# Mutating a minibinder against a DUF2116 zinc-ribbon protein

The starting design is a helical minibinder of 91 residues that lays its second helix against a DUF2116 family Zn-ribbon domain-containing protein from Clostridiaceae.

Starting design: SRLILRSFKKELEDILDDLDDMEPKDIREAFEDAVMKYARKNLNMLREFERVLDEISRLAKREKPKYAFLVKEIIRELKRMIREMRRAANN

Target: MNKIYYCVDCKRIVSNNERCCYCNGNYLKEIVQGSPVNVIGTKQKGKVLKVEEDKVKLIVIDEAKNKLIKEYKIEQLKKSFIEKNTPK

The predicted pose of the binder on its target:
Amino acid sequence: MNKIYYCVDCKRIVSNNERCCYCNGNYLKEIVQGSPVNVIGTKQKGKVLKVEEDKVKLIVIDEAKNKLIKEYKIEQLKKSFIEKNTPK
Amino acid sequence: SRLILRSFKKELEDILDDLDDMEPKDIREAFEDAVMKYARKNLNMLREFERVLDEISRLAKREKPKYAFLVKEIIRELKRMIREMRRAANN
């Protein structure tokens, strides 16, 4: 079963529920389908559709306002709470 | 300590600024994450964090009245959680 988590402190995404390898935070929460995320270093937001071994499928809205499915590696993503410009 | 409280308050104020862009479940989770982030690291400041939460509830009522009830209820739940943490820390 492939589960991913975010660090409450830095919002980075990791594949374990014990420690964040980015900030050493130890409070991690599971990311479930439908969770909003953003692509680090961009304005791109999306919602988690499916977690596979080393990739996350997101539903995203592109610049032309089309819904698409894109794959990202876990390290490219951060937890978000903003739903604006994400699929409903 | 004073910097910690200011930082906590600022994070909560930023959540208030973004409420129109959030669903209720995300609002609740954002507040909870902020409280846990500060409270878990600063068990000696739990009463001060409760007071900041009260300030934020009043601020939401003034500036975001559409969300005042939702924010008040979320803060009530988080204050209960903080009180449980304080009780455990004293044992």

The end of the binder's helix 1 and the following loop meet target Phe81, Ile82, Glu83 and Lys84. Helix 2 passes over target Phe81, offers acidic side chains to target Tyr6, Lys29 and Lys79, and ends with basic ones beside target Asp9, Asn26 and Tyr27. Residues below belong to the binder unless marked as the target's.

All structures and binding effects here are computed predictions, presumably sensible guesses but not measurements.

## Helix 2 and the loop before it

The first candidate is Lys25Phe/Glu32Trp/Arg40Ile. Lys25 forms a salt bridge with target Glu83, Glu32 grazes target Tyr27 and Lys29, and Arg40 hydrogen-bonds to target Asn26 while resting on target Tyr27. Computed binding drops sharply relative to the starting design, which remains the current lead. No reliable pose emerges, perhaps because hydrophobic side chains cannot replace the polar links at both ends of the helix.

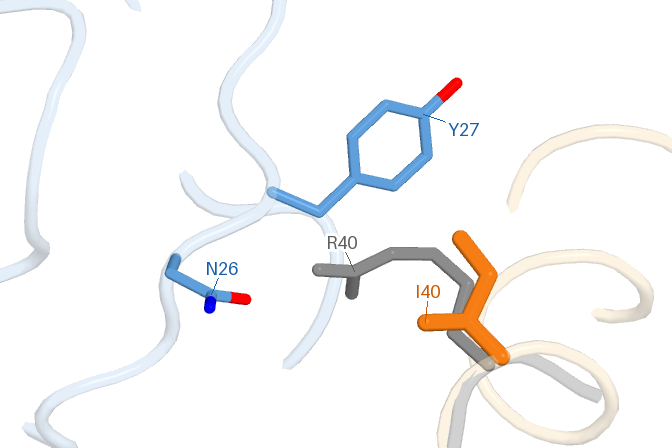
Arg40Ile is overlaid on the earlier pose beside target Asn26 and Tyr27, with the old side chain gray, the new one orange and target residues blue. Each close-up shows one of several predicted models, with close polar atoms joined by dashes; only those that persist from model to model count as bonds in the text.

Next comes Asp21Asn/Lys41Arg. Asp21 touches target Ile82 and Lys84 and shares a backbone hydrogen bond with target Glu83, while Lys41 pairs with target Asp9. Predicted affinity decreases. Arg41 keeps the salt bridge and Asn21 the backbone bond, but the packing at position 21 disappears, which may explain the loss.

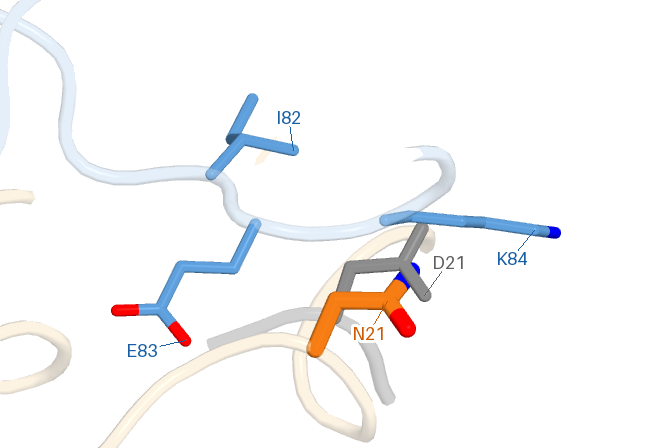
Asp21Asn is shown with target Ile82, Glu83 and Lys84.

Asp21Gln/Glu23Lys/Glu29Met/Ala30Ile revisits that loop, where Glu23 lies near the like-charged target Glu83. Glu29 and Ala30 touch target Phe81, and Glu29 also bonds to target Tyr6, Lys29 and Lys79. The set is predicted to be strongly deleterious. Met29 retains only the contact with target Phe81, Met22 and Asp26 lose that ring, and Lys23 approaches another positive charge, target Lys47. These changes probably outweigh a new salt bridge from Glu32 to target Lys29.

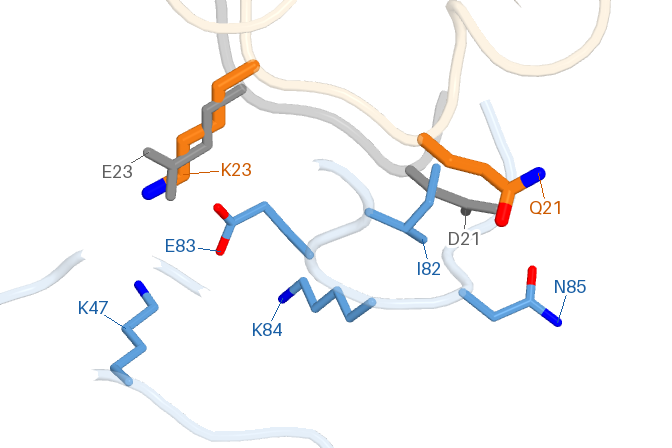
Asp21Gln and Glu23Lys appear with target Lys47 and Ile82 through Asn85.

In Asp18Gly/Glu32Met/Arg40Pro, Asp18, which leans on target Ile82, changes along with the peripheral Glu32 and the hydrogen-bonding Arg40. Computed binding goes far down, and the binder's placement becomes uncertain. Glycine and proline both tend to weaken helices, so the fold itself may suffer.

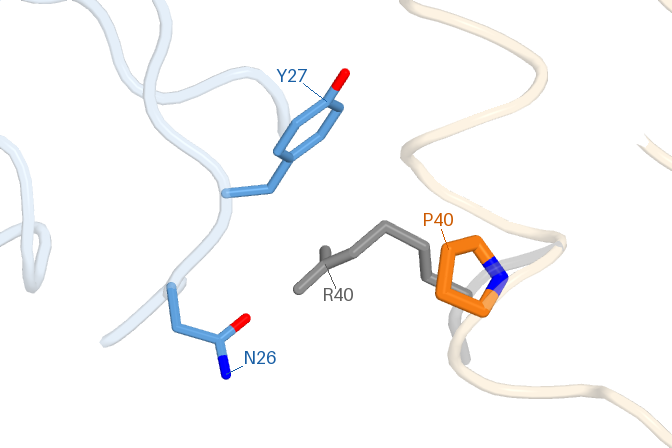
Arg40Pro is laid onto the earlier pose near target Asn26 and Tyr27.

Lys25Met/Glu29Lys alters two salt-bridging residues, the first paired with target Glu83 and the second with target Lys29 and Lys79. It is predicted to destabilize the complex greatly, leaving no dependable pose. A positive charge facing two target lysines is a plausible cause, though position 25 also loses its charge.

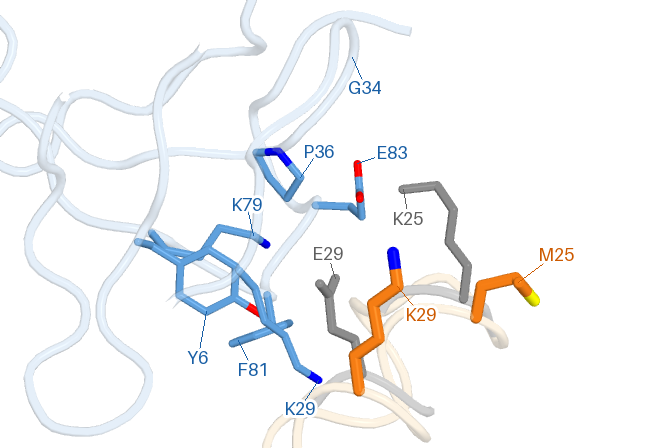
Glu29Lys and Lys25Met are drawn with target residues including Lys29, Lys79 and Glu83.

Asp18Leu/Glu23Leu/Asp33Phe replaces three acids with hydrophobic residues. Asp18 and Glu23 touch target Ile82 and Glu83, respectively, while Asp33 hydrogen-bonds to target Tyr6, contacts target Val8 and pairs with target Lys29. Predicted affinity falls steeply, without a settled binding mode. Phenylalanine cannot reproduce the polar bonds of Asp33, which may be part of the reason.

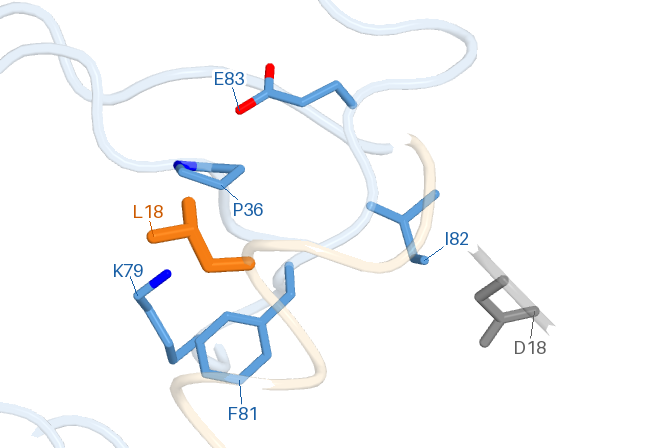
Asp18Leu is superimposed on the earlier pose, with target residues including Phe81, Ile82 and Glu83.

## Around target Phe81 and Glu83

Asp18Glu/Asp26Glu/Ala30Met lengthens three side chains without changing charge. Asp18 meets target Ile82, Asp26 lies against target Phe81 and Glu83, and Ala30 sits on the same aromatic ring. The combination is predicted to be highly deleterious. With no trustworthy pose to inspect, crowding around target Phe81 is only a guess.

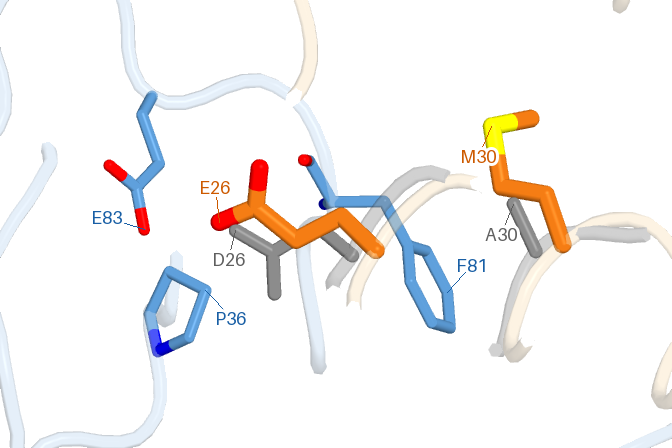
Asp26Glu and Ala30Met are shown beside target Pro36, Phe81 and Glu83.

Glu23Ser/Asp26Asn/Lys37His changes the two acids near target Glu83 and a lysine that touches target Asp9. Computed binding goes up, and this candidate becomes the current lead. Asn26 hydrogen-bonds to target Glu83 while staying on target Phe81, Ser23 makes little contact, and His37 hydrogen-bonds to target Asp9. Glu32 also replaces Glu29 as a partner of target Lys29. Reduced repulsion and the new bonds probably help, although their shares cannot be separated.

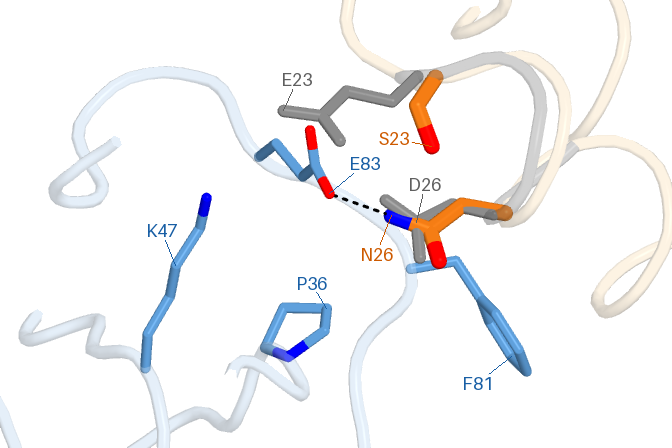
Asp26Asn and Glu23Ser appear with target Pro36, Lys47, Phe81 and Glu83.

Asn26Met/Lys61Arg exchanges that new partner of target Glu83, along with a helix 3 residue that has no stable target contact. Predicted affinity increases, and both mutations are carried forward. Met26 lies against target Pro36, Phe81 and Glu83, and Ser23 now hydrogen-bonds to target Glu83. Broader nonpolar packing is the likeliest explanation, though Arg61 could contribute indirectly.

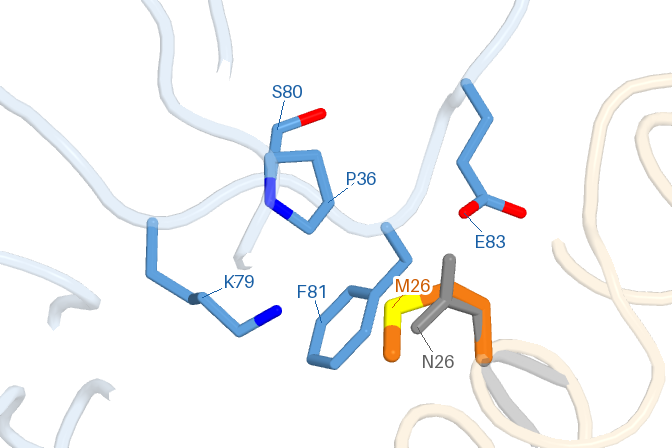
Asn26Met is shown among target Pro36, Lys79, Ser80, Phe81 and Glu83.

## The ends and middle of the interface

Asp18Phe/Asp21Trp/Glu29Ile/His37Arg affects two residues on target Ile82, the salt bridge to target Lys79 and a hydrogen bond to target Asp9. Computed binding falls far below that of the current lead, and no clear arrangement is found. Aromatic bulk at the edge and the missing acid could both be responsible.

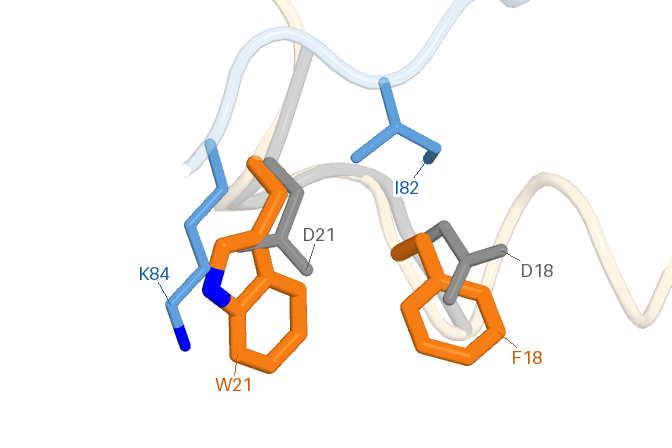
Asp21Trp and Asp18Phe are overlaid on the earlier pose by target Ile82 and Lys84.

Asp21Gly/Ala30Ile/Arg40Tyr spans the site, from contacts with target Ile82 through Lys84, past target Phe81, to target Asn26 and Tyr27. It is predicted to destabilize the complex severely. The pose is unresolved, but a looser loop, crowding at position 30 and loss of the arginine's hydrogen bond are all possible causes.

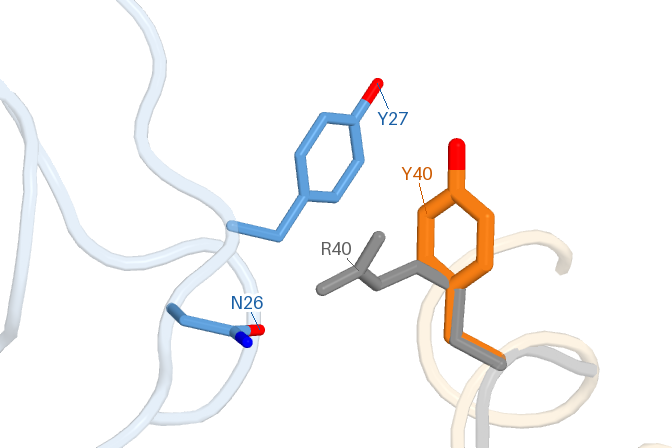
Arg40Tyr is placed on the earlier pose next to target Asn26 and Tyr27.

Ala30Gln/Met36Ser makes two nonpolar residues polar, where they rest on target Phe81 and Tyr27, respectively. Predicted affinity decreases greatly, and the binder finds no convincing position. Those target rings may prefer nonpolar neighbors, and serine is probably too short to stand in for methionine.

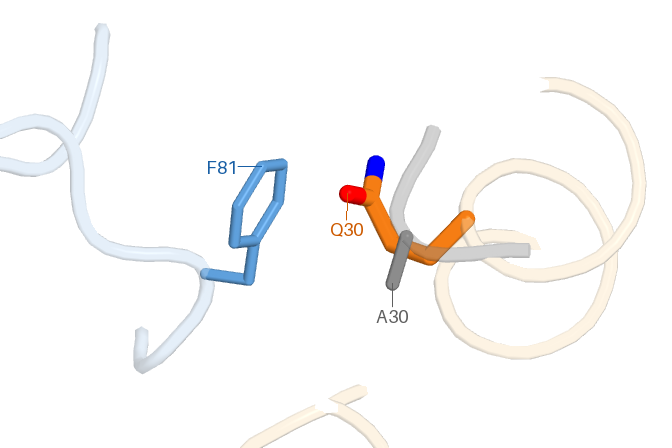
Ala30Gln is drawn with target Phe81.

## On and behind the binding face

Pro24Glu/Met45Leu/Lys64Ser involves residues without persistent target contacts. It is predicted to be roughly neutral, so the current lead stays. The replacements also stay off the target, which fits the outcome.

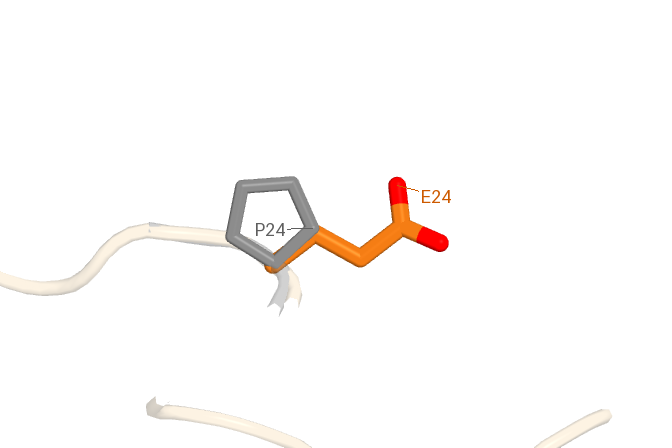
Pro24Glu is shown, with no target residue near enough to draw.

Ile27Met/Ala39Ser/Asn44His/Met45Leu changes residues in helix 2 and the following loop that likewise lack steady target contacts. It is predicted to be beneficial and becomes the current lead. None of the new side chains engages the target consistently, so contacts do not explain the gain.

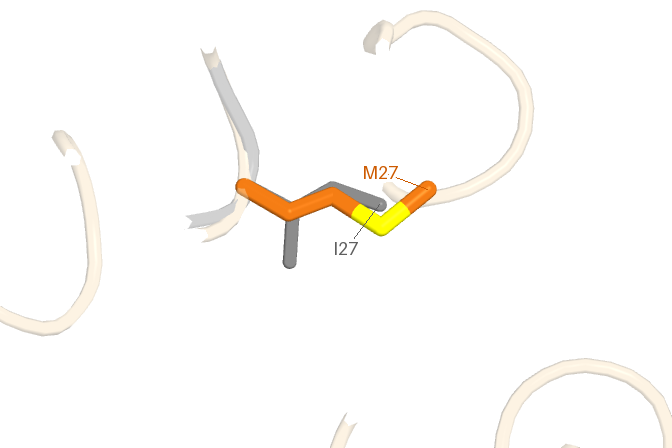
Ile27Met is shown, with no target residue within drawing range.

Met26Val/Glu29Leu/Asp33Gln/Lys41Leu shortens the side chain on target Pro36 and Phe81 and neutralizes partners of target Lys79, Lys29 and Asp9. Computed binding plunges, with no credible pose. Losing charge pairs along helix 2 is a likely reason, possibly compounded by valine's shorter reach.

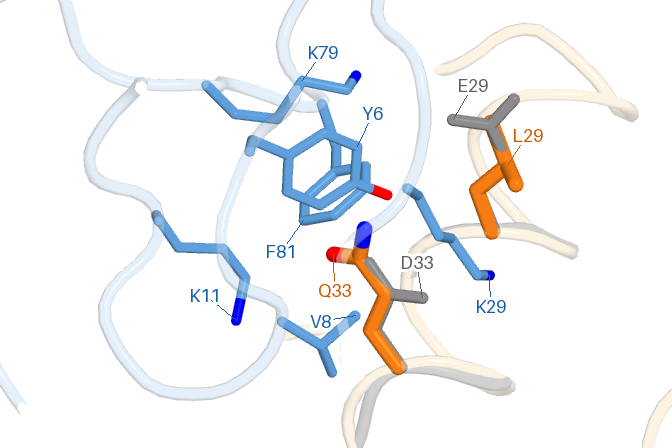
Asp33Gln and Glu29Leu are overlaid on the earlier pose, with target residues including Tyr6, Lys29, Lys79 and Phe81.

Met26Asp/Met27Ile/His37Lys/Arg61Lys restores four starting residues. Met26 touches target Pro36, Phe81 and Glu83, His37 bonds to target Asp9, and the other two make no lasting contact. The reversal is predicted to be strongly deleterious. Asp26 misses target Pro36 and returns a negative charge beside target Glu83, while the hydrogen bonds from positions 23 and 37 vanish. This supports an uncharged residue at position 26 without isolating its effect.

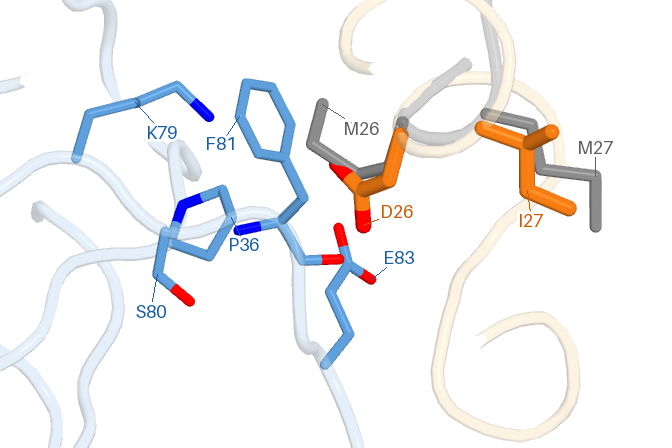
Met26Asp and Met27Ile appear with target Pro36, Lys79, Ser80, Phe81 and Glu83.

Pro24Glu/His44Asn/Leu59Glu/Glu84Lys alters scattered positions with no regular hold on the target. Predicted affinity is essentially unchanged, and the mutations are not kept. The new residues form no steady contacts either, which may be why the charge changes are tolerated.

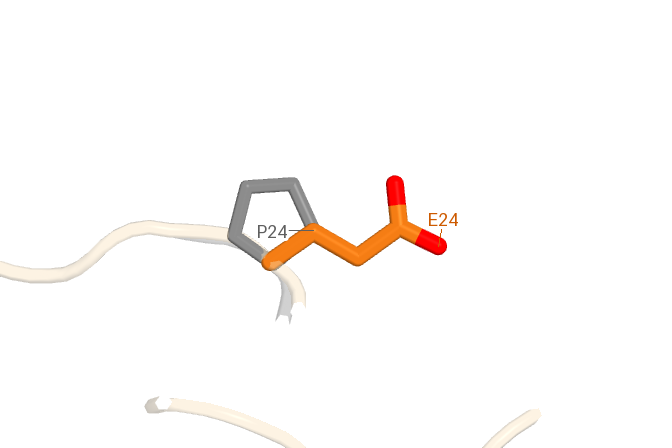
Pro24Glu is pictured without target residues, as none lies close enough.

## The interface as a whole

The best design carries Glu23Ser/Asp26Met/Ile27Met/Lys37His/Ala39Ser/Asn44His/Met45Leu/Lys61Arg. Its computed binding is far above that of the start, and its interface is predicted with confidence.

Final design: SRLILRSFKKELEDILDDLDDMSPKMMREAFEDAVMHYSRKNLHLLREFERVLDEISRLARREKPKYAFLVKEIIRELKRMIREMRRAANN

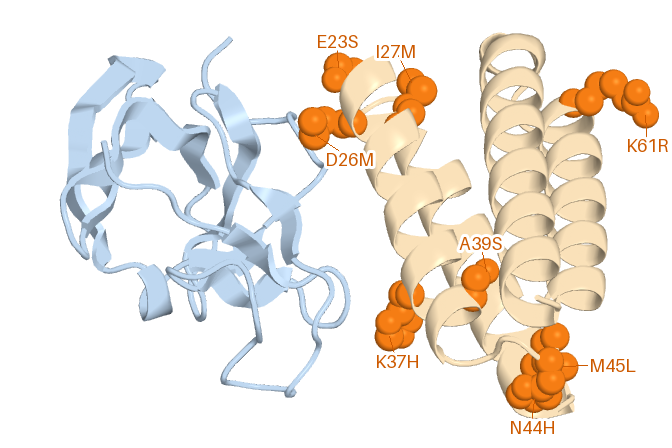
The final complex has the target in pale blue and the binder in pale orange, with side chains that differ from the start as orange spheres.

The predictions favor uncharged residues at two positions beside target Glu83: a small hydrogen-bonding serine at 23 and a long, nonpolar methionine at 26 that reaches target Pro36 and Phe81. They favor keeping Asp18, Asp21 and Met22 against target Ile82, a small Ala30 on target Phe81, and Met36 on target Tyr27. Along helix 2, the acids Glu29, Glu32 and Asp33 suit the patch of target Lys79, Lys29 and Tyr6. Farther along, His37 and Lys41 complement target Asp9, and Arg40 bonds to target Asn26.

Because the mutations come in groups, these preferences are inferences. The predictions argue against an acid at position 26, a larger residue at 30, helix breakers in the contacting helices, and trading the polar links of helix 2 for hydrophobic bulk.